The surface this binder covers is a mostly helical face of a DUF6877 family protein from Clostridium. It offers a patch of aliphatic and aromatic side chains, with positively charged arginine and lysine close by. Our binder is an antibody Fv, numbered sequentially along each chain. Whenever we speak of an effect on binding, we mean a computed prediction, and the structures too are computed rather than measured.

Here is the target: MNKQEKIIQIENIDDLINYSDRVPTVILQDVEKRIGDYLAMGGSYNDPYLKQQFRFINNYFKRYGITEK

And here is the starting antibody: VH: QVQLVQSGGEVKKPGASVKVSCKASGYNLLLYEISWVRQAPGQGLEWMGWIHEGFKAKNYEQKFQGRVTMTTDTSTGTAYMELRSLTSDDTAVYYCARLNPDFLYAGYTGGIDVWGQGTTVTVSS VL: DIQLTQSPDSLAVSLGERATINCKSSQSLYDSDNKINYLAWYQQKPGQPPKLLIYWASTRASGVPDRFSGSGSGTDFTLTISSLQAEDVAVYYCQQNLNAYETFGGGTKVDIK

Folding the sequences together gives this model.
Amino acid sequence: MNKQEKIIQIENIDDLINYSDRVPTVILQDVEKRIGDYLAMGGSYNDPYLKQQFRFINNYFKRYGITEK
Amino acid sequence: QVQLVQSGGEVKKPGASVKVSCKASGYNLLLYEISWVRQAPGQGLEWMGWIHEGFKAKNYEQKFQGRVTMTTDTSTGTAYMELRSLTSDDTAVYYCARLNPDFLYAGYTGGIDVWGQGTTVTVSS
Amino acid sequence: DIQLTQSPDSLAVSLGERATINCKSSQSLYDSDNKINYLAWYQQKPGQPPKLLIYWASTRASGVPDRFSGSGSGTDFTLTISSLQAEDVAVYYCQQNLNAYETFGGGTKVDIK
């Protein structure tokens, strides 16, 4: 796969911010609330729970062929 | 309650077009992929394509490319499927259906959990 | 493209006996990234839309009785009804959703013997 066809991968919060315009607003809001609630309860940015939220978005990108521009 | 309610049955002549509506209620149409599946009399299920309005994504089965258009109207929460250049082979019950995303493994892989009641389209000369 | 072949085309089973339906895929339905087989099973009764029974090969959908179970991996999958009830008379379909296409099997009609 060349750079034009590389499927977007979210690996951290910075990636989520950088690609937020590629995620439908209602889906993004749901993910952001889940992450925010988790961190407020004492969770960490490096915990598996955050990676699960990123995988959730990445599976959408894979299915719908959402690539880097 | 989550529902997909389809428009009523239609009788068409060969060469005409049909546009079936599918009104979503009880959930946000922008969140879910909607598939269109048909079933000819006495036959199995045949996938026609899907649309996801939130991602602005569509995919049509090859045999329907050029004859089918799937759209949505987000102001009414309604999905549409238009099939053109009808022949008697297009006589079938047409279903709209929602693909269920499992939030642990998202990507619309949890199967089709909500089906419309079906719309019978009869194409006869 | 992925083809699904169901067998048998029809079967008749006595009340309370086991019904077994097979679905074979032309390609593996296993996704190693998510560790999921993207295979679902549906029940369709006359005059009704299909109803989801099983997804991810073996996960029972909400509200589906325990007598329905799915098994298999890769290319070979099975739907089992452990003790057939009268309300289980229907046509059963497998479906793959691994790629951007949603392929259905040809269906298996289950009747009371």

At the outset, heavy-chain F55 lies against the target's P24, I27, Y60, F61, Y64 and I66, while CDR-H3 covers the target's F56. Heavy-chain E33 and light-chain E102 form salt bridges with target R63, and light-chain D31 and D33 do the same with target K62. We compare each design with the running best, beginning with this one.

## Design 1: CDR-H1 and CDR-H3

We begin with heavy-chain L30E+F103P+L104D, which comes out ahead in the prediction. In CDR-H1, E30 rests against target V26, which the leucine only grazed. In CDR-H3, P103 gives up the phenylalanine's packing on target R34 and F56, and position 104 stays at the fringe of target Q52.

The contacts do little to explain the gain. Perhaps proline stiffens the loop, or the added acids suit a basic surface, but we cannot separate the changes. All three carry forward as the running best.

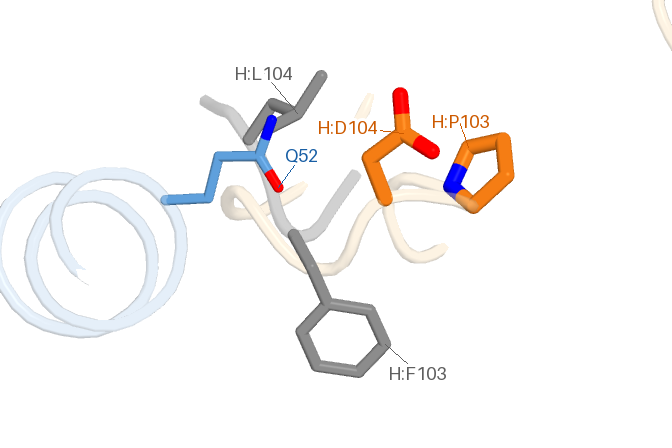
Heavy-chain F103P+L104D near target Q52, with the old binder laid onto the new pose, old side chains in gray, new ones in orange and target residues in blue. Dashes in these pictures mark polar contacts in a single prediction; the discussion ignores those that don't recur across predictions.

## Design 2: light-chain position 100

Light-chain A100T leaves predicted binding about the same. The alanine in CDR-L3 just brushes target R63, whereas the threonine leans on target Y64. The heavy chain already surrounds that tyrosine, so further contact may add little. We keep the alanine.

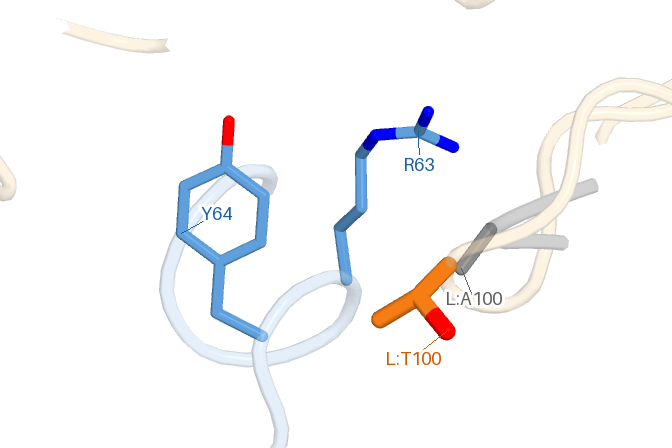
Light-chain A100T with target R63 and Y64.

## Design 3: heavy-chain position 106

Heavy-chain A106L is predicted to weaken binding. This CDR-H3 position keeps its backbone hydrogen bond to target N59, and the leucine adds packing against target R55, so the contacts alone do not account for the loss. One possibility is that a bulky side chain fits poorly where the backbone runs so close to the target. The change is dropped.

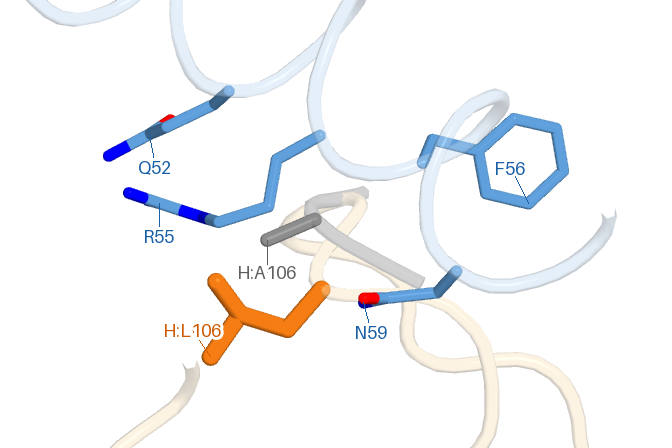
Heavy-chain A106L among target Q52, R55, F56 and N59.

## Design 4: heavy-chain positions 28, 32 and 105

Next comes heavy-chain N28R+Y32W+Y105H, a predicted loss. In CDR-H1, R28 reaches target V26, and W32 sits on target F56 as the tyrosine did. In CDR-H3, Y105 had hydrogen-bonded to target D30 and lain against V31, R34, Q53 and F56. The smaller histidine holds only R34, by packing and a hydrogen bond.

Heavy-chain A106 gains a backbone hydrogen bond to target R55, but the reduced coverage at 105 may outweigh it. We keep none of the three.

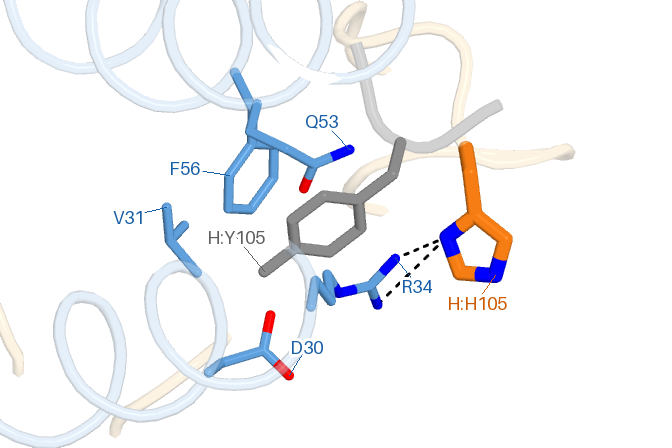
Heavy-chain Y105H with target D30, V31, R34, Q53 and F56.

## Design 5: light-chain position 99

With light-chain N99M, the prediction is essentially level. This CDR-L3 residue hydrogen-bonds to target R63 through its backbone, which methionine can do as well as asparagine. Light-chain N97 adds a backbone bond to the same arginine without an evident benefit. The running best stands.

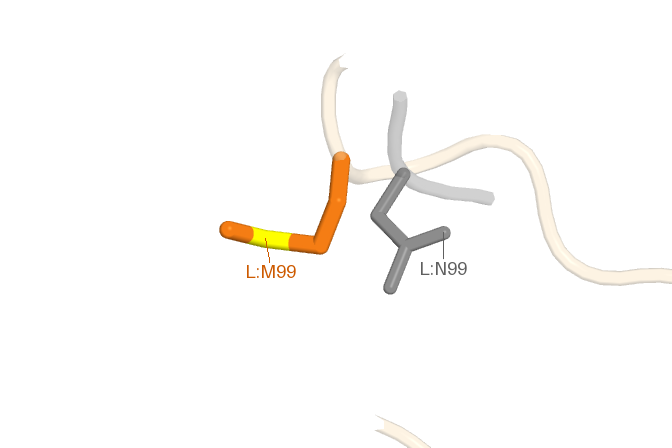
Light-chain N99M, with no target residue near enough to be drawn.

## Design 6: CDR-H3 and CDR-L3

Heavy-chain D104K with light-chain A100Y+E102Y falls far behind in the prediction. K104 loses even the aspartate's light touch on target Q52. Y100 settles against target R63, while Y102 offers that arginine a hydrogen bond in place of a salt bridge. Heavy-chain E30 also leaves target V26.

Together these changes remove two acids and add a base opposite a positively charged surface, a plausible reason for the loss. We discard them.

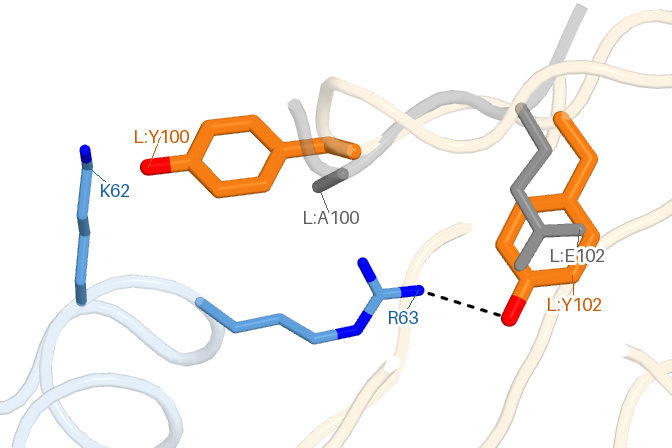
Light-chain A100Y+E102Y beside target K62 and R63.

## Design 7: heavy-chain position 54

Heavy-chain G54M is less likely to bind, by the model. The CDR-H2 glycine skims target P24 and V26; the methionine presses on P24, and heavy-chain E33 gains packing on target Y64. However, heavy-chain E30 and L31 lose their hold on target V26 and I27, respectively, and light-chain D31 loses its salt bridge to target K62.

These scattered losses suggest that the added bulk disturbs how the antibody sits. Glycine stays.

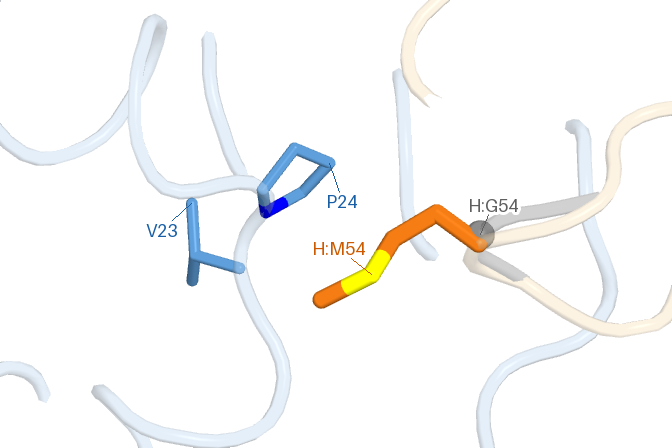
Heavy-chain G54M near target V23 and P24, with the old binder laid onto the new pose.

## Design 8: along CDR-H3

Heavy-chain D104E+A106G+T109N makes no real difference to predicted binding. Position 104 remains acidic and marginal to target Q52, and 109 has no lasting contact either way. G106 loses the backbone bond to target N59 and only skirts the nearby helix.

The salt bridge from light-chain E102 to target R63 also disappears, so that bridge may not be essential by itself. Nothing carries forward.

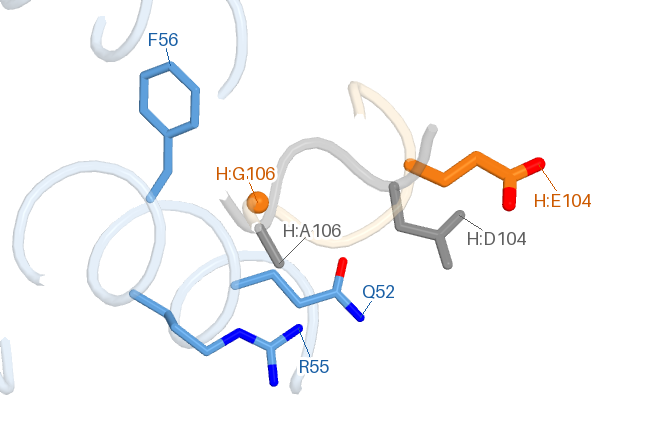
Heavy-chain A106G+D104E with target Q52, R55 and F56.

## Design 9: heavy-chain position 31

For heavy-chain L31M, predicted binding is stronger. Both side chains lie against target V26, I27 and D30 from CDR-H1, and neighbouring heavy-chain E30 actually loses its packing on V26. The gain belongs to this one change, although the contacts do not reveal why. A flexible, unbranched methionine may simply follow the helix surface better. This becomes the running best.

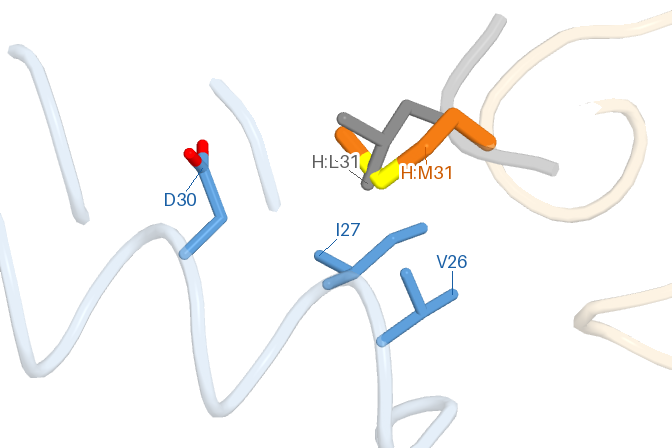
Heavy-chain L31M against target V26, I27 and D30.

## Design 10: CDR-H2, CDR-H3 and CDR-L1

Heavy-chain F55V+L99W with light-chain N34K gives a large predicted loss. Valine retains target P24, Y60 and Y64 but cannot reach I27, F61 or I66. K34 forfeits the asparagine's hydrogen bonds to target R55 and N59. Heavy-chain H52 and A57 and light-chain N97 lose contacts too.

W99 gains packing on target R63, and heavy-chain D102 a salt bridge to target R55, but these seem poor compensation for a partly uncovered hydrophobic patch. The running best is unchanged.

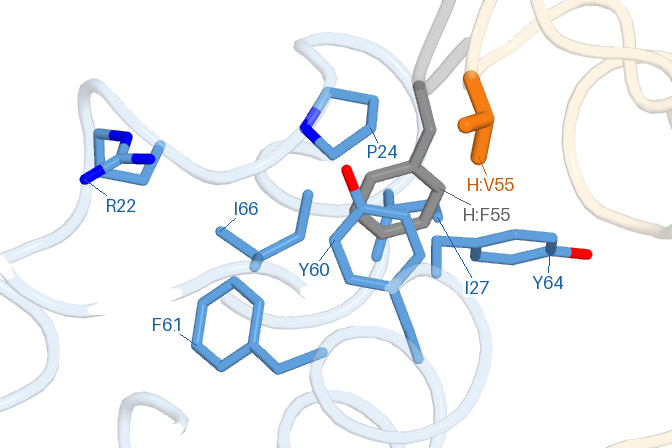
Heavy-chain F55V with target R22, P24, I27, Y60, F61, Y64 and I66.

## Design 11: heavy-chain positions 50, 55 and 99

Heavy-chain W50S+F55P+L99Y is predicted to weaken binding greatly. Serine abandons target Y64, and proline keeps only P24 and Y60 of the phenylalanine's partners, while Y99 moves onto target R63. The whole pose shifts: the heavy chain picks up packing on target V26 and F56, but light-chain D33 and N34 release target K62 and R55, respectively.

Removing both CDR-H2 aromatics probably loosens an anchor for the antibody. We leave this design aside.

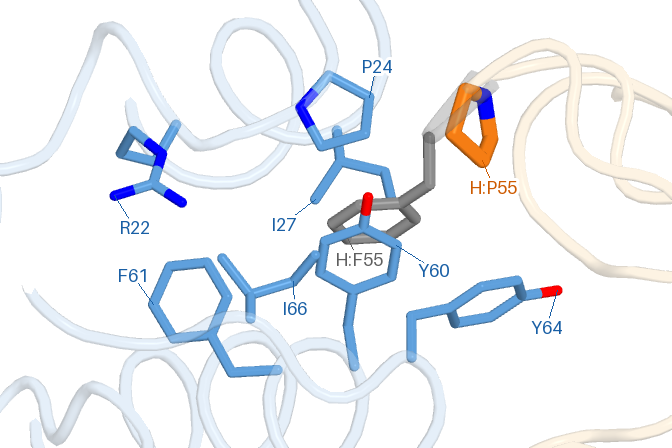
Heavy-chain F55P with target R22, P24, I27, Y60, F61, Y64 and I66.

## Design 12: CDR-H1 and CDR-L1

Heavy-chain N28T+E33D with light-chain N34E comes out behind in the prediction. T28 gains packing on target V26. Heavy-chain D33 still hydrogen-bonds to target Y64 but no longer pairs with R63. E34 exchanges hydrogen bonds to target R55 and N59 for a salt bridge to R55.

Aspartate is a carbon shorter than glutamate, so reach may matter as well as charge, though the light-chain change could share the blame. None is retained.

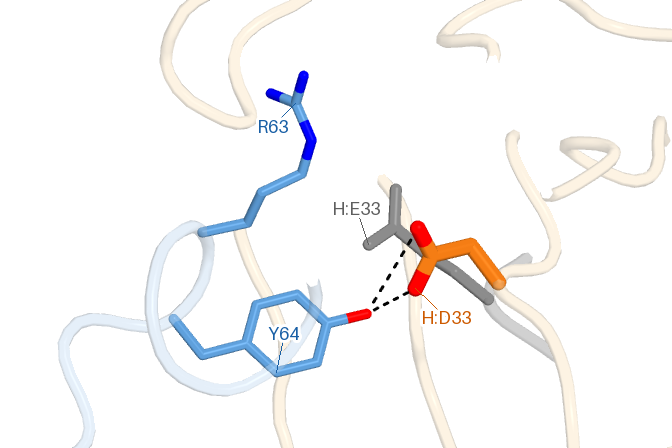
Heavy-chain E33D beside target R63 and Y64.

## Design 13: CDR-H2 and CDR-L1

Heavy-chain W50Y+F55W with light-chain D33L is roughly even with the running best in the prediction. Y50 still meets target Y64, and W55 covers all the phenylalanine's partners plus target V23. Leucine gives up the salt bridge to target K62, and heavy-chain H52 leaves target Y60.

Swapping one aromatic for another appears tolerable here, although gains and losses could be cancelling. We stay with the running best.

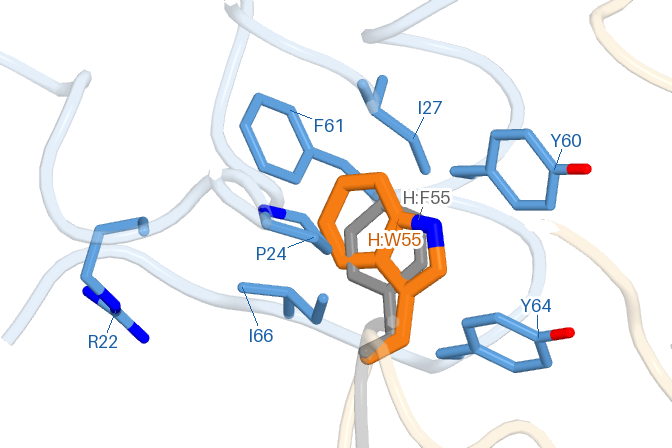
Heavy-chain F55W with target R22, P24, I27, Y60, F61, Y64 and I66.

## Design 14: heavy-chain positions 32, 33 and 107

With heavy-chain Y32G+E33A+G107A, predicted binding is much weaker. Positions 32 and 107 make only glancing contacts before and after. Alanine at 33, however, loses both the salt bridge to target R63 and the hydrogen bond to target Y64, and a new bridge from heavy-chain D104 to target R34 does not rescue the design.

The missing glutamate is the likeliest cause, though glycine at 32 may also loosen CDR-H1. These changes are dropped.

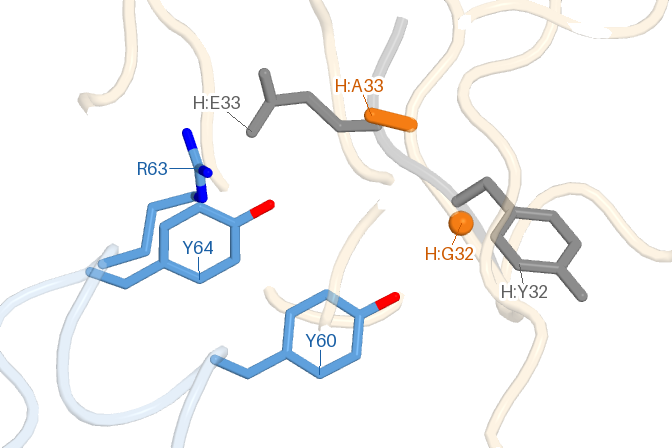
Heavy-chain E33A+Y32G with target Y60, R63 and Y64.

## Design 15: CDR-H2, CDR-L1 and CDR-L3

Heavy-chain F55L with light-chain N34Q+N97L is far less likely to bind, by the model. Leucine at 55 is hydrophobic but, like valine, misses target I27, F61 and I66. Q34 rests on target N58 instead of bonding to R55 and N59, and L97 cannot make the asparagine's hydrogen bond to target R63.

Heavy-chain A57 and light-chain D33 also let go of the target. With hydrophobic and polar contacts lost together, we cannot single out a cause. The running best holds.

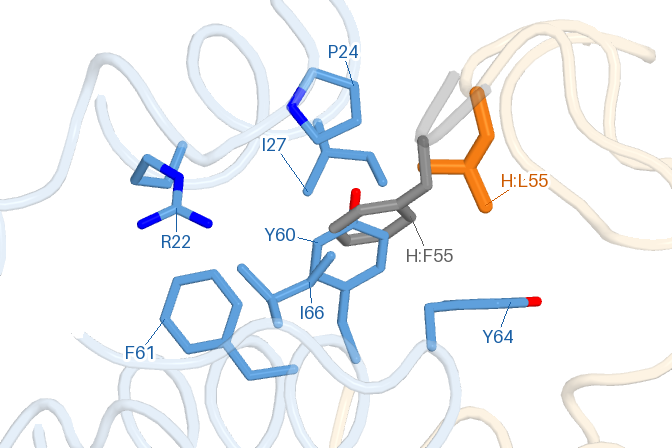
Heavy-chain F55L with target R22, P24, I27, Y60, F61, Y64 and I66.

## Design 16: heavy-chain positions 106 to 108

Heavy-chain A106G+G107L+Y108I brings a predicted gain. G106 keeps the backbone bond to target N59 and forms a backbone-to-backbone bond with target F56. L107, where glycine hardly met the target, takes over the packing on R55 from position 106. I108 keeps the tyrosine's contacts with target N59 and R63 and adds F56 and Y60.

Heavy-chain P101 and P103 now lie against target F56, and the P103 backbone bonds to target Q53, while heavy-chain M31 and H52 give up some packing. The loop seems to seat more closely. Since A106G also appeared in a design with no predicted gain, we credit the combination, which becomes the running best.

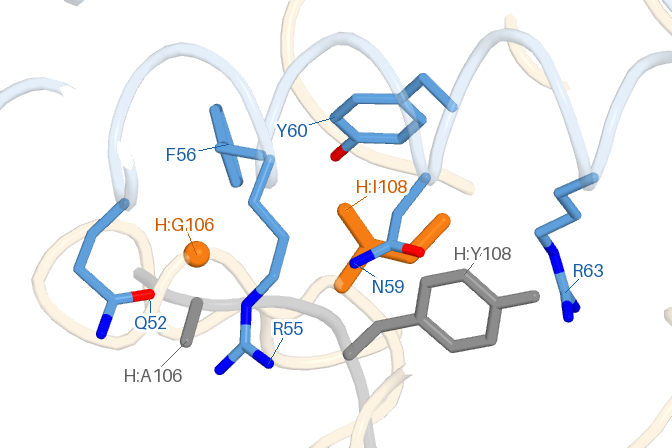
Heavy-chain Y108I+A106G among target Q52, R55, F56, N59, Y60 and R63.

## What this target wants

The best design overall carries heavy-chain L30E+L31M+F103P+L104D+A106G+G107L+Y108I and the original light chain. It comes out far ahead of the start in the prediction, with a confidently modelled interface.

Here is its sequence: VH: QVQLVQSGGEVKKPGASVKVSCKASGYNLEMYEISWVRQAPGQGLEWMGWIHEGFKAKNYEQKFQGRVTMTTDTSTGTAYMELRSLTSDDTAVYYCARLNPDPDYGLITGGIDVWGQGTTVTVSS VL: DIQLTQSPDSLAVSLGERATINCKSSQSLYDSDNKINYLAWYQQKPGQPPKLLIYWASTRASGVPDRFSGSGSGTDFTLTISSLQAEDVAVYYCQQNLNAYETFGGGTKVDIK

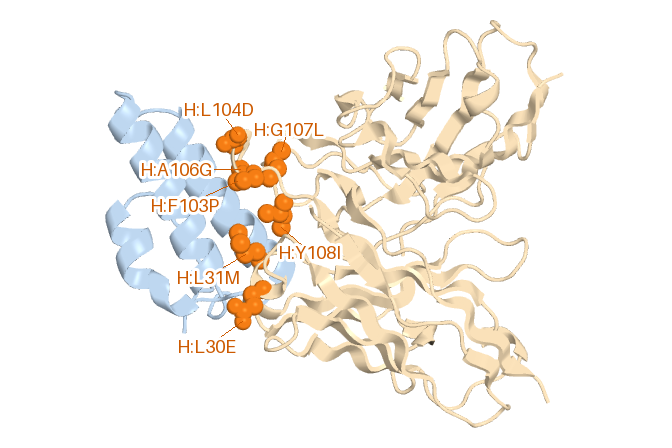
The whole final complex, with the target in pale blue, the binder in pale orange and side chains that differ from the start as orange spheres.

So what do the predictions favor? Over the target's patch around P24, I27, Y60, F61 and Y64, they favor a large aromatic at heavy-chain 55, supported by another at 50. Next door, they prefer methionine to leucine at heavy-chain 31, and glycine to methionine at 54. Along the target's R55 to R63 stretch, they favor a close-fitting CDR-H3, with glycine at 106 and branched hydrophobic side chains at 107 and 108.

For the polar contacts, they favor keeping glutamate at heavy-chain 33, facing target R63 and Y64, asparagine at light-chain 34, facing target R55 and N59, and acidic side chains around target K62 and R63. Much of that evidence comes from grouped changes, so it is less certain for any one position.

The things to avoid, by these predictions, are a smaller side chain at heavy-chain 55, bulk at 54 or 106, and stripping several acids away from this basic surface.